The target is a DUF3630 domain-containing protein from Pseudomonas.

Target sequence: MLTIEISEIADWKYFESVAQVLEEGLGGYWKVRNDGLDQRYWDLAVGEQTLTLHLEHYLGISVLIPDNADETAQRVHMLLNVSRSLRG

Starting minibinder sequence: SEAAVQRFTERYVGVTRAIYQAEADGSPEAVIDSLAAESKNLMREVIATLTLDEFREFMRRVIALL

Predicted complex (target, then binder):
């Protein structure tokens, strides 16, 4: 899988902010939203592909993308770079 | 594979429960930090090893057990 590291801090509110940026920017819908004690994973369906927004207490926040989805990975990078700039 | 998913599930749950036990026992911060580093490294190994479908199943099992 392709991995994009978003944050080393497992901030639940920031996770939700990232989720909104991805949903709006990619035009997908949330297929799964599971929240555990130390982990969260939300699966965003975008066309024929599904990516996972993942939070783990010690790892932080990452986007996990299928290996064959390089274009989606580029779109995620673009969206998150703009979002990070606006956060600053 | 199913075997990799199950092995990673057992390892991750084991490390997580070890952290919970160390916290409950009032263990030194260095012990907890070592276990936390182990958890982080294990998650990186999982991400590097599993396919995305396998990772979702791993996550589903972990949440069900913890």
């Amino acid at each position: 899988m392709l991995t994009i590291e978003i944050s080393e801090i497992a901030d639940w509110k920031y996770f939700e902010s990232v989720a909104q940026v991805l949903e709006e920017g990619l035009g997908g819908y949330w297929k799964v939203r599971n929240d555990g004690l130390d982990q969260r994973y939300w699966d965003l369906a975008v066309g024929e592909q599904t990516l996972t927004l993942h939070l783990e207490h010690y790892l932080g926040i990452s986007v996990l993308i299928p290996d064959n989805a390089d274009e989606t990975a580029q779109r995620v990078h673009m969206l998150l770079n703009v979002s990070r700039s606006l956060r600053g | 594979s199913e075997a990799a998913v199950q092995r990673f599930t057992e390892r991750y749950v084991g490390v997580t429960r070890a952290i919970y036990q160390a916290e409950a026992d009032g263990s030194p911060e260095a012990v907890i930090d070592s276990l936390a580093a182990e958890s982080k490294n294990l998650m990186r190994e999982v991400i590097a090893t599993l396919t995305l479908d396998e990772f979702r199943e791993f996550m589903r099992r972990v949440i069900a057990l913890l």

All the structures and binding effects described here are computed predictions, not measurements.

The first candidate is p.Arg44Ala, in the binder's second helix, where Arg44 rests against the target's Leu59. Compared with the starting design, which is the reference until a candidate improves on it, is the prediction better, worse or a tie?

Worse. The edited binder cannot be placed on the target with confidence, so its contacts are unknown. Alanine is probably too short to cover Leu59 as the long arginine side chain does.

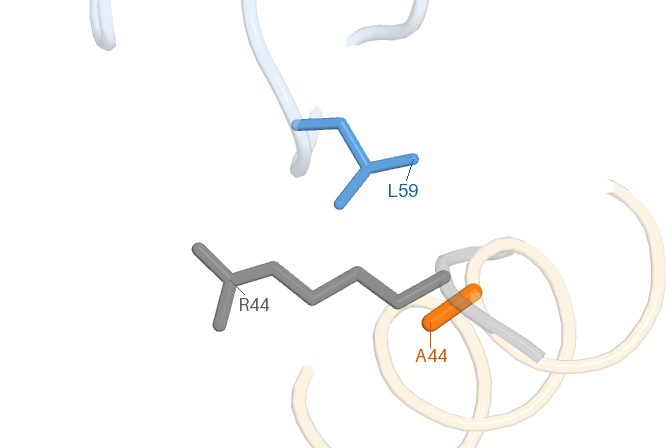
The p.Arg44Ala edit beside target Leu59, with the old side chain in gray, the new one in orange and the target in blue. Here and below, any dashes link polar atoms that lie close in one sampled model; the text follows the consensus of the predictions, so the two can differ.

In the binder's third helix, Phe55 nestles against target Met1, His54 and Leu64. Relative to the reference, would p.Phe55Trp be expected to raise or lower binding?

Lower it, most likely. No reliable bound arrangement emerges. Tryptophan is still aromatic, but its double ring may be too large for a space that accommodates phenylalanine.

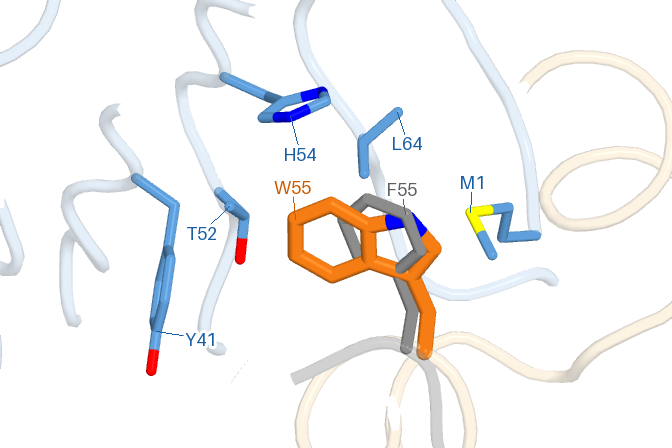
The p.Phe55Trp edit with target Met1, Tyr41, Thr52, His54 and Leu64.

Further along that helix, Ile63 lies against target Asn34, Gly36 and Tyr41. Is p.Ile63Asn predicted to improve on the reference?

Yes, it is an improvement, and this candidate becomes the reference. Asn63 gives up the isoleucine's packing and forms a hydrogen bond with target Asn34. An amide can both donate and accept hydrogen bonds, which plausibly suits this polar neighbor better than a hydrocarbon does.

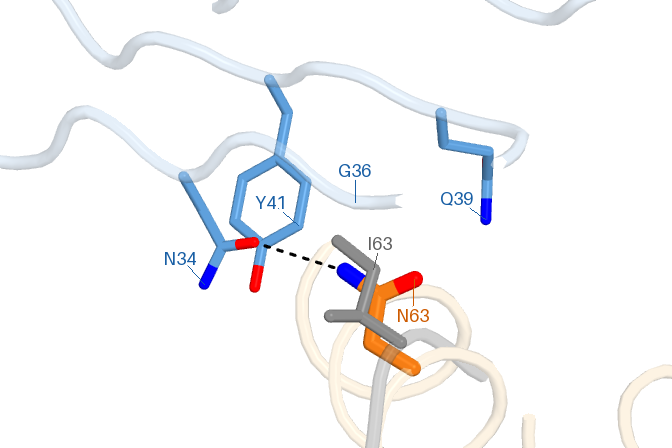
The p.Ile63Asn edit with target Asn34, Gly36, Gln39 and Tyr41.

Ile19, in the binder's first helix, leans on target Tyr58. Which tag fits the prediction for p.Ile19Trp: better, worse or tie?

Worse, by a wide margin, and there is no dependable model of the complex. Although aromatic rings can stack favorably, they need room to do so, and tryptophan may crowd the target loop that carries Tyr58.

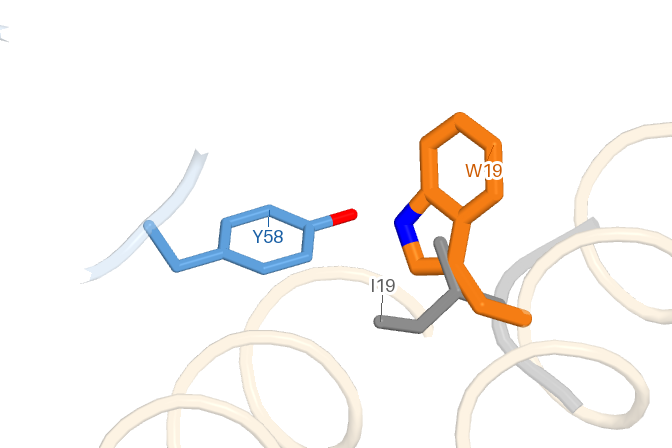
The p.Ile19Trp edit beside target Tyr58.

Ala36 meets the same target residue, Tyr58, from the binder's second helix. Should p.Ala36Arg be expected to strengthen or weaken binding?

Weaken it, most likely. Arg36 still lies against Tyr58 but gains no other partner. The contacts alone do not explain the loss, though a long, charged side chain may fit poorly where a methyl group suffices.

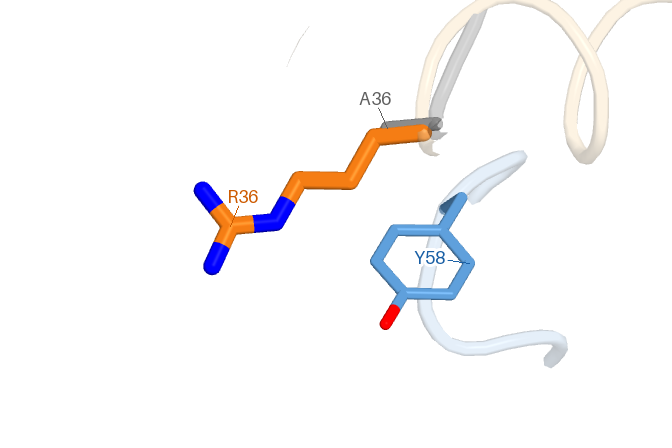
The p.Ala36Arg edit beside target Tyr58.

The edit p.Glu23Gln removes a negative charge from the binder's first helix, at a residue with no lasting target contact. Does the prediction make this an improvement?

No, the two are roughly equal, and the reference stays. Gln23 does not engage the target either, which suggests that this charge matters little to the interface.

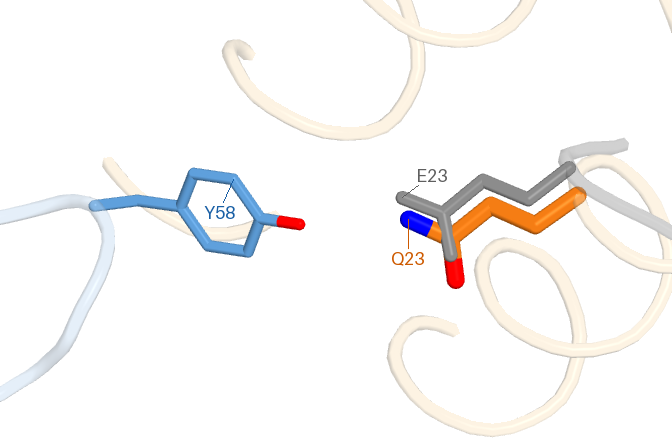
The p.Glu23Gln edit, with target Tyr58 drawn.

Arg60, in the binder's third helix, only grazes target Tyr41. Would you call the predicted result of p.Arg60Trp better, worse or a tie?

A tie, so the edit is not kept. Trp60 finds no steady partner, and binder Met59 loses its contact with target His54. A large ring apparently adds little when it does not settle against the target.

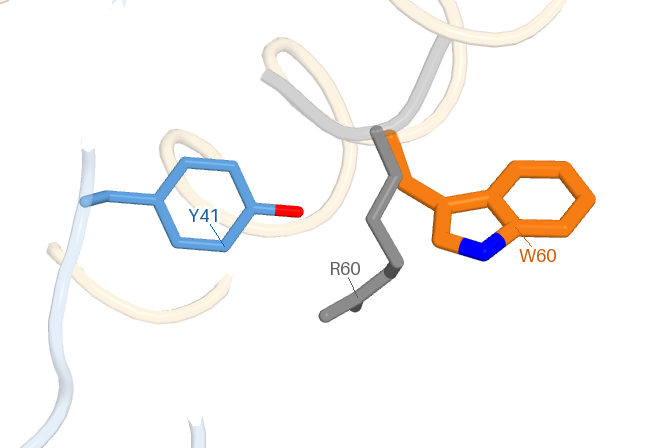
The p.Arg60Trp edit, with target Tyr41 drawn.

Thr51 sits in the loop between the binder's second and third helices and brushes target Met1. Would p.Thr51Trp raise or lower predicted binding?

Lower it, most likely. Trp51 makes only glancing contact with target Met1 and Asp67, which does not account for the decline. One possibility is that the small, polar threonine better supports the turn into the third helix.

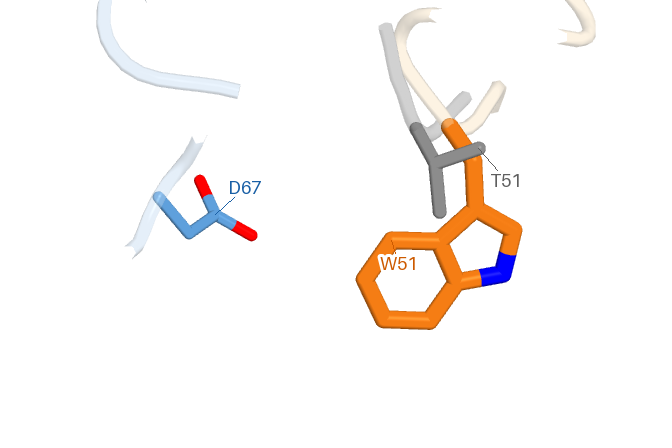
The p.Thr51Trp edit near target Asp67.

The edit p.Arg60Ile puts a branched hydrophobic side chain in place of the binder arginine that skims target Tyr41. Is this candidate predicted to be an advance on the reference?

No, it is about level, and Arg60 stays. Ile60 touches Tyr41 just as lightly, and binder Met59 again loses contact with target His54. With arginine, tryptophan and isoleucine faring alike, position 60 seems peripheral.

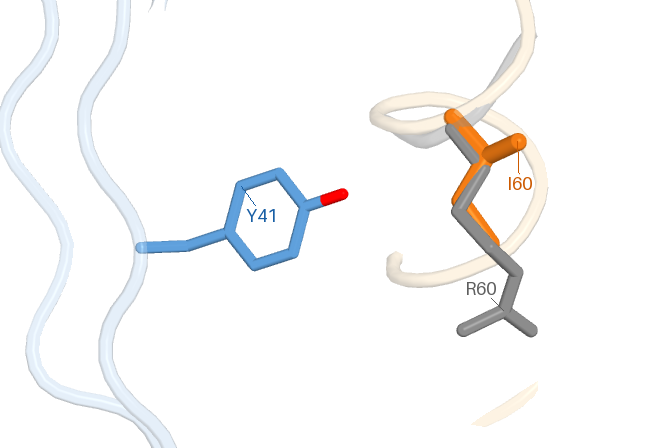
The p.Arg60Ile edit near target Tyr41.

Leu50, in the loop before the binder's third helix, has only marginal contact with target Met1. Is p.Leu50Ile computed to be better, worse or tied?

Tied, leaving the reference as it is. Ile50 has the same faint contact with Met1, so moving the branch point of this side chain probably changes little that the target encounters.

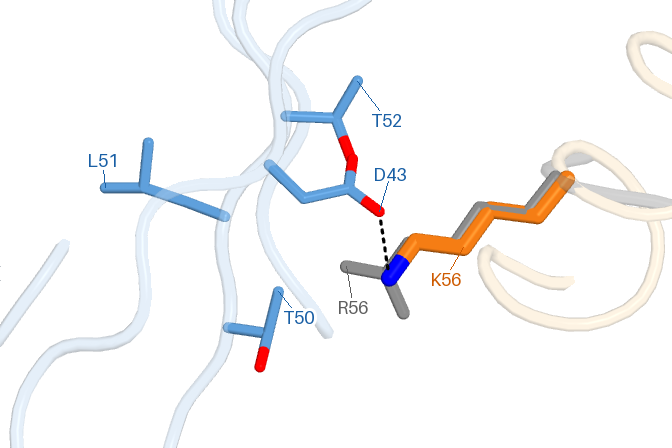
The p.Leu50Ile edit, with no target residue near enough to draw.

From the binder's third helix, Arg56 forms a salt bridge with target Asp43. It also rests on target Thr50 and hydrogen-bonds to that residue's backbone and to target Thr52. Would p.Arg56Lys be expected to raise or lower binding?

Lower it, in all likelihood. Lys56 keeps the salt bridge but loses the contacts with the threonines. Lysine preserves the charge, yet its amino group apparently cannot bridge neighboring partners as arginine's broad guanidinium group does in this reference.

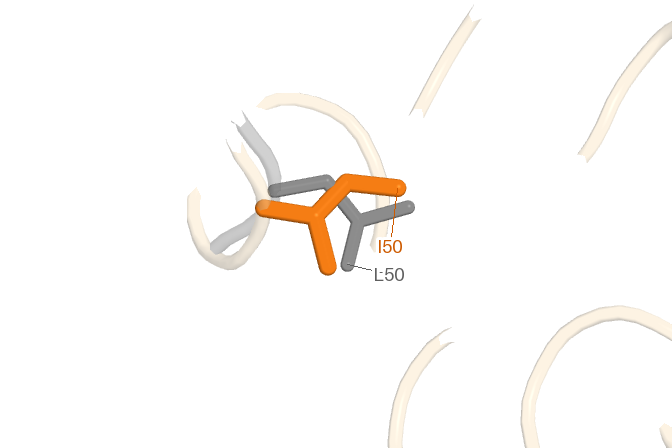
The p.Arg56Lys edit with target Asp43, Thr50, Leu51 and Thr52.

The edit p.Ala36Tyr places an aromatic ring in the binder's second helix, where alanine touches target Tyr58. Is an improvement predicted?

No, this is a large step backward, and the binder's position on the target becomes uncertain. Since arginine and tyrosine both fall short of alanine, the likely lesson is that this close approach to Tyr58 needs a small side chain.

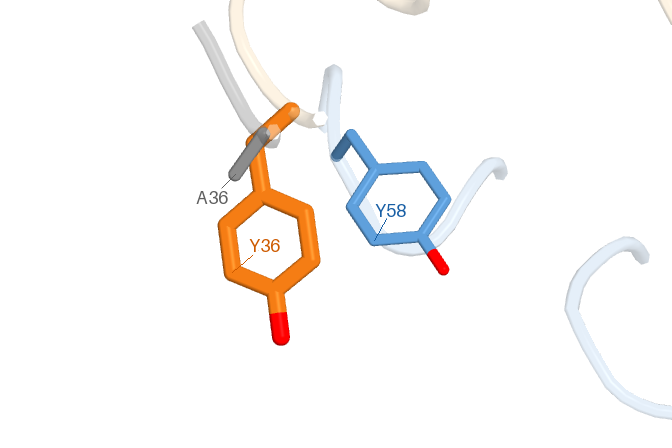
The p.Ala36Tyr edit beside target Tyr58.

The reference carries Asn63 in its third helix, hydrogen-bonded to target Asn34. How would you tag the prediction for p.Asn63Val: better, worse or tie?

Worse. Val63 only brushes target Asn34 and Tyr41, and its side chain cannot form a hydrogen bond. Valine and isoleucine both trail asparagine, which supports the inference that the polar pairing is what helps here.

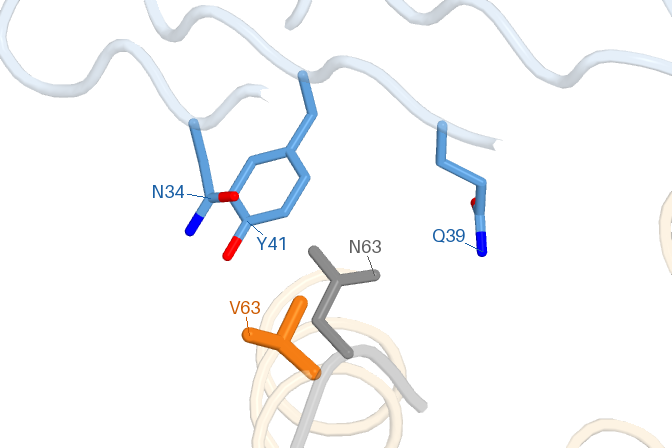
The p.Asn63Val edit with target Asn34, Gln39 and Tyr41.

Glu2, at the beginning of the binder's first helix, has no stable contact with the target. Would p.Glu2Asp move predicted binding up or down?

Neither; binding is likely to be unchanged, and Glu2 is retained. Asp2 also stays clear of the target, so shortening this side chain while keeping its charge presumably leaves the interface alone.

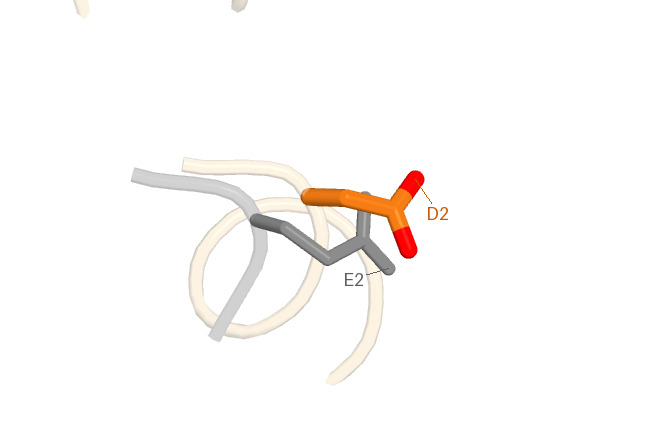
The p.Glu2Asp edit, with no target residue close enough to show.

Early in the binder's third helix, Leu52 sits against target Met1, Leu64, Ile65 and Pro66. Is p.Leu52Ile predicted to improve on the reference?

No, it comes out roughly equal and is not carried forward. Ile52 touches the same residues. This hydrophobic patch seems indifferent to the branching of two equally sized nonpolar side chains.

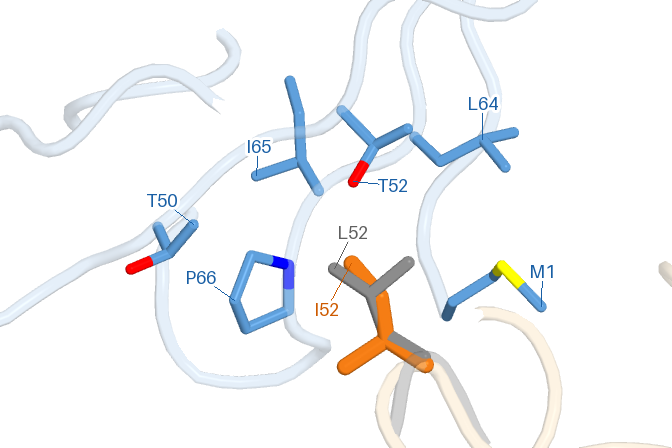
The p.Leu52Ile edit with target Met1, Thr50, Thr52, Leu64, Ile65 and Pro66.

Tyr12, in the binder's first helix, lies against target Glu56 and forms a hydrogen bond with it. Is the modelled outcome of p.Tyr12Arg better, worse or a tie?

Worse. Arg12 forms salt bridges with target Asp38 and Glu56, but the tyrosine's packing is gone and binder Met43 loses contact with target His54. The new charge pairs apparently do not make up for the fit that the ring provides.

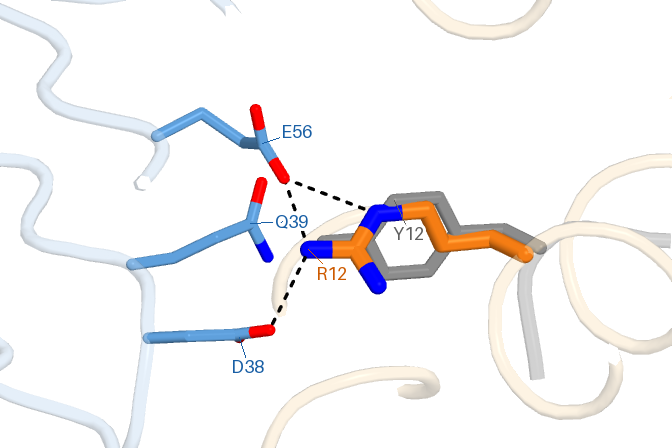
The p.Tyr12Arg edit with target Asp38, Gln39 and Glu56.

The edit p.Leu52Tyr replaces the binder leucine that covers target Met1, Leu64, Ile65 and Pro66. Would it be expected to raise or lower binding?

Raise it, most likely, and Tyr52 joins Asn63 in the new reference. The tyrosine keeps those contacts, extends across target Thr50, Leu51 and Thr52, and hydrogen-bonds to Thr52. Meanwhile, binder Arg56 gives up its packing against Thr50 and its hydrogen bonds to the Thr50 backbone and Thr52. The trade probably pays because the ring covers more surface while its hydroxyl offers the target strand a replacement polar partner.

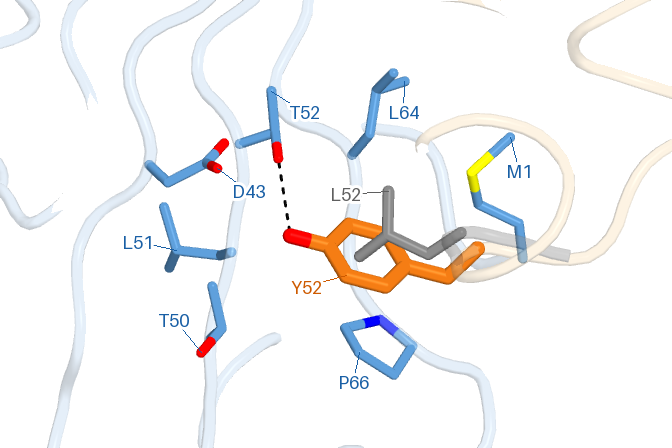
The p.Leu52Tyr edit with target Met1, Asp43, Thr50, Leu51, Thr52, Leu64 and Pro66.

Ser39, in the binder's second helix, rests against target Tyr58. Is p.Ser39Arg predicted to be an improvement on the updated reference?

Yes, a large one, and this candidate becomes the reference. Arg39 keeps the Tyr58 contact, lies along target Asp38 and forms salt bridges with Asp38 and target Glu56. Its length and positive charge seem well matched to this acidic patch. Arginine at binder position 12 reaches the same acids, but from position 39 it does so without sacrificing Tyr12, which may explain the difference.

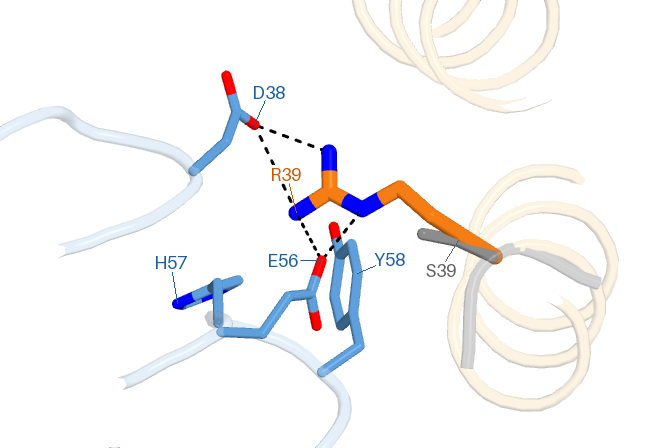
The p.Ser39Arg edit with target Asp38, Glu56, His57 and Tyr58.

Ala30, in the binder's second helix, makes no persistent contact with the target. Does the prediction for p.Ala30Glu count as better, worse or a tie?

A tie, and the reference keeps Ala30. Glu30 likewise finds no partner on the target, so its added charge probably lies too far from the interface to matter.

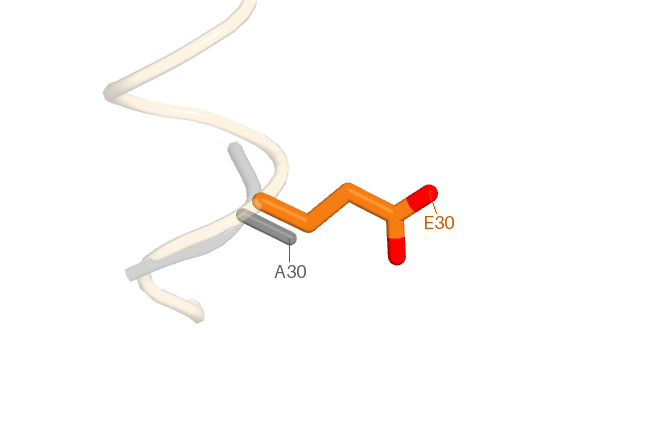
The p.Ala30Glu edit, with no target residue near enough to appear.

The best design overall is p.Ser39Arg/p.Leu52Tyr/p.Ile63Asn. It is predicted to be far better than the starting design, and its interface is modelled with confidence.

Final minibinder sequence: SEAAVQRFTERYVGVTRAIYQAEADGSPEAVIDSLAAERKNLMREVIATLTYDEFREFMRRVNALL

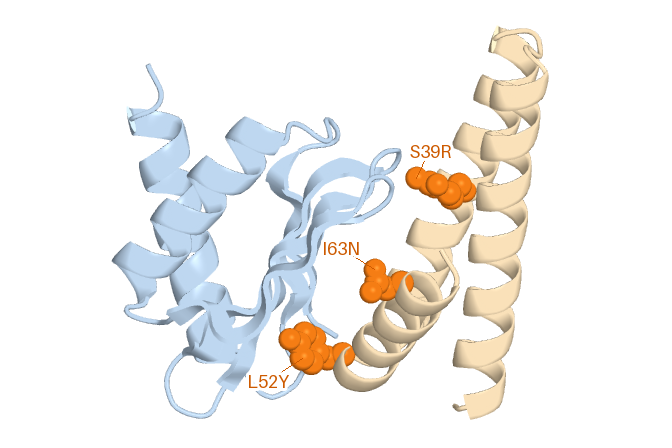
The whole final complex, with the target in pale blue, the binder in pale orange and the side chains changed by p.Ser39Arg/p.Leu52Tyr/p.Ile63Asn as orange spheres.

The predictions favor a binder that combines hydrophobic cover with well-placed polar groups. At the target's acidic Asp38 and Glu56, they favor arginine at binder position 39 alongside tyrosine at 12, with binder Tyr20 also hydrogen-bonding to Asp38. Around target Met1 and Leu64, they favor tyrosine at binder position 52 and phenylalanine at 55. Asparagine at binder position 63 suits target Asn34. Arginine at 56 pairs with target Asp43 and is preferred to lysine, although that comparison comes from a binder that still has Leu52.

Beside target Tyr58, the predictions favor keeping the binder's Ile19 and small Ala36. Binder Lys40, Met43, Ile47 and Met59 supply further packing, but no candidate tests them. The edits tried at binder positions 2, 23, 30, 50 and 60 make little predicted difference. The changes to avoid in the binder are tryptophan at 19, 51 or 55, large side chains at 36, branched hydrophobic residues at 63, trimming Arg44 to alanine, and trading the ring of Tyr12 for arginine's charge.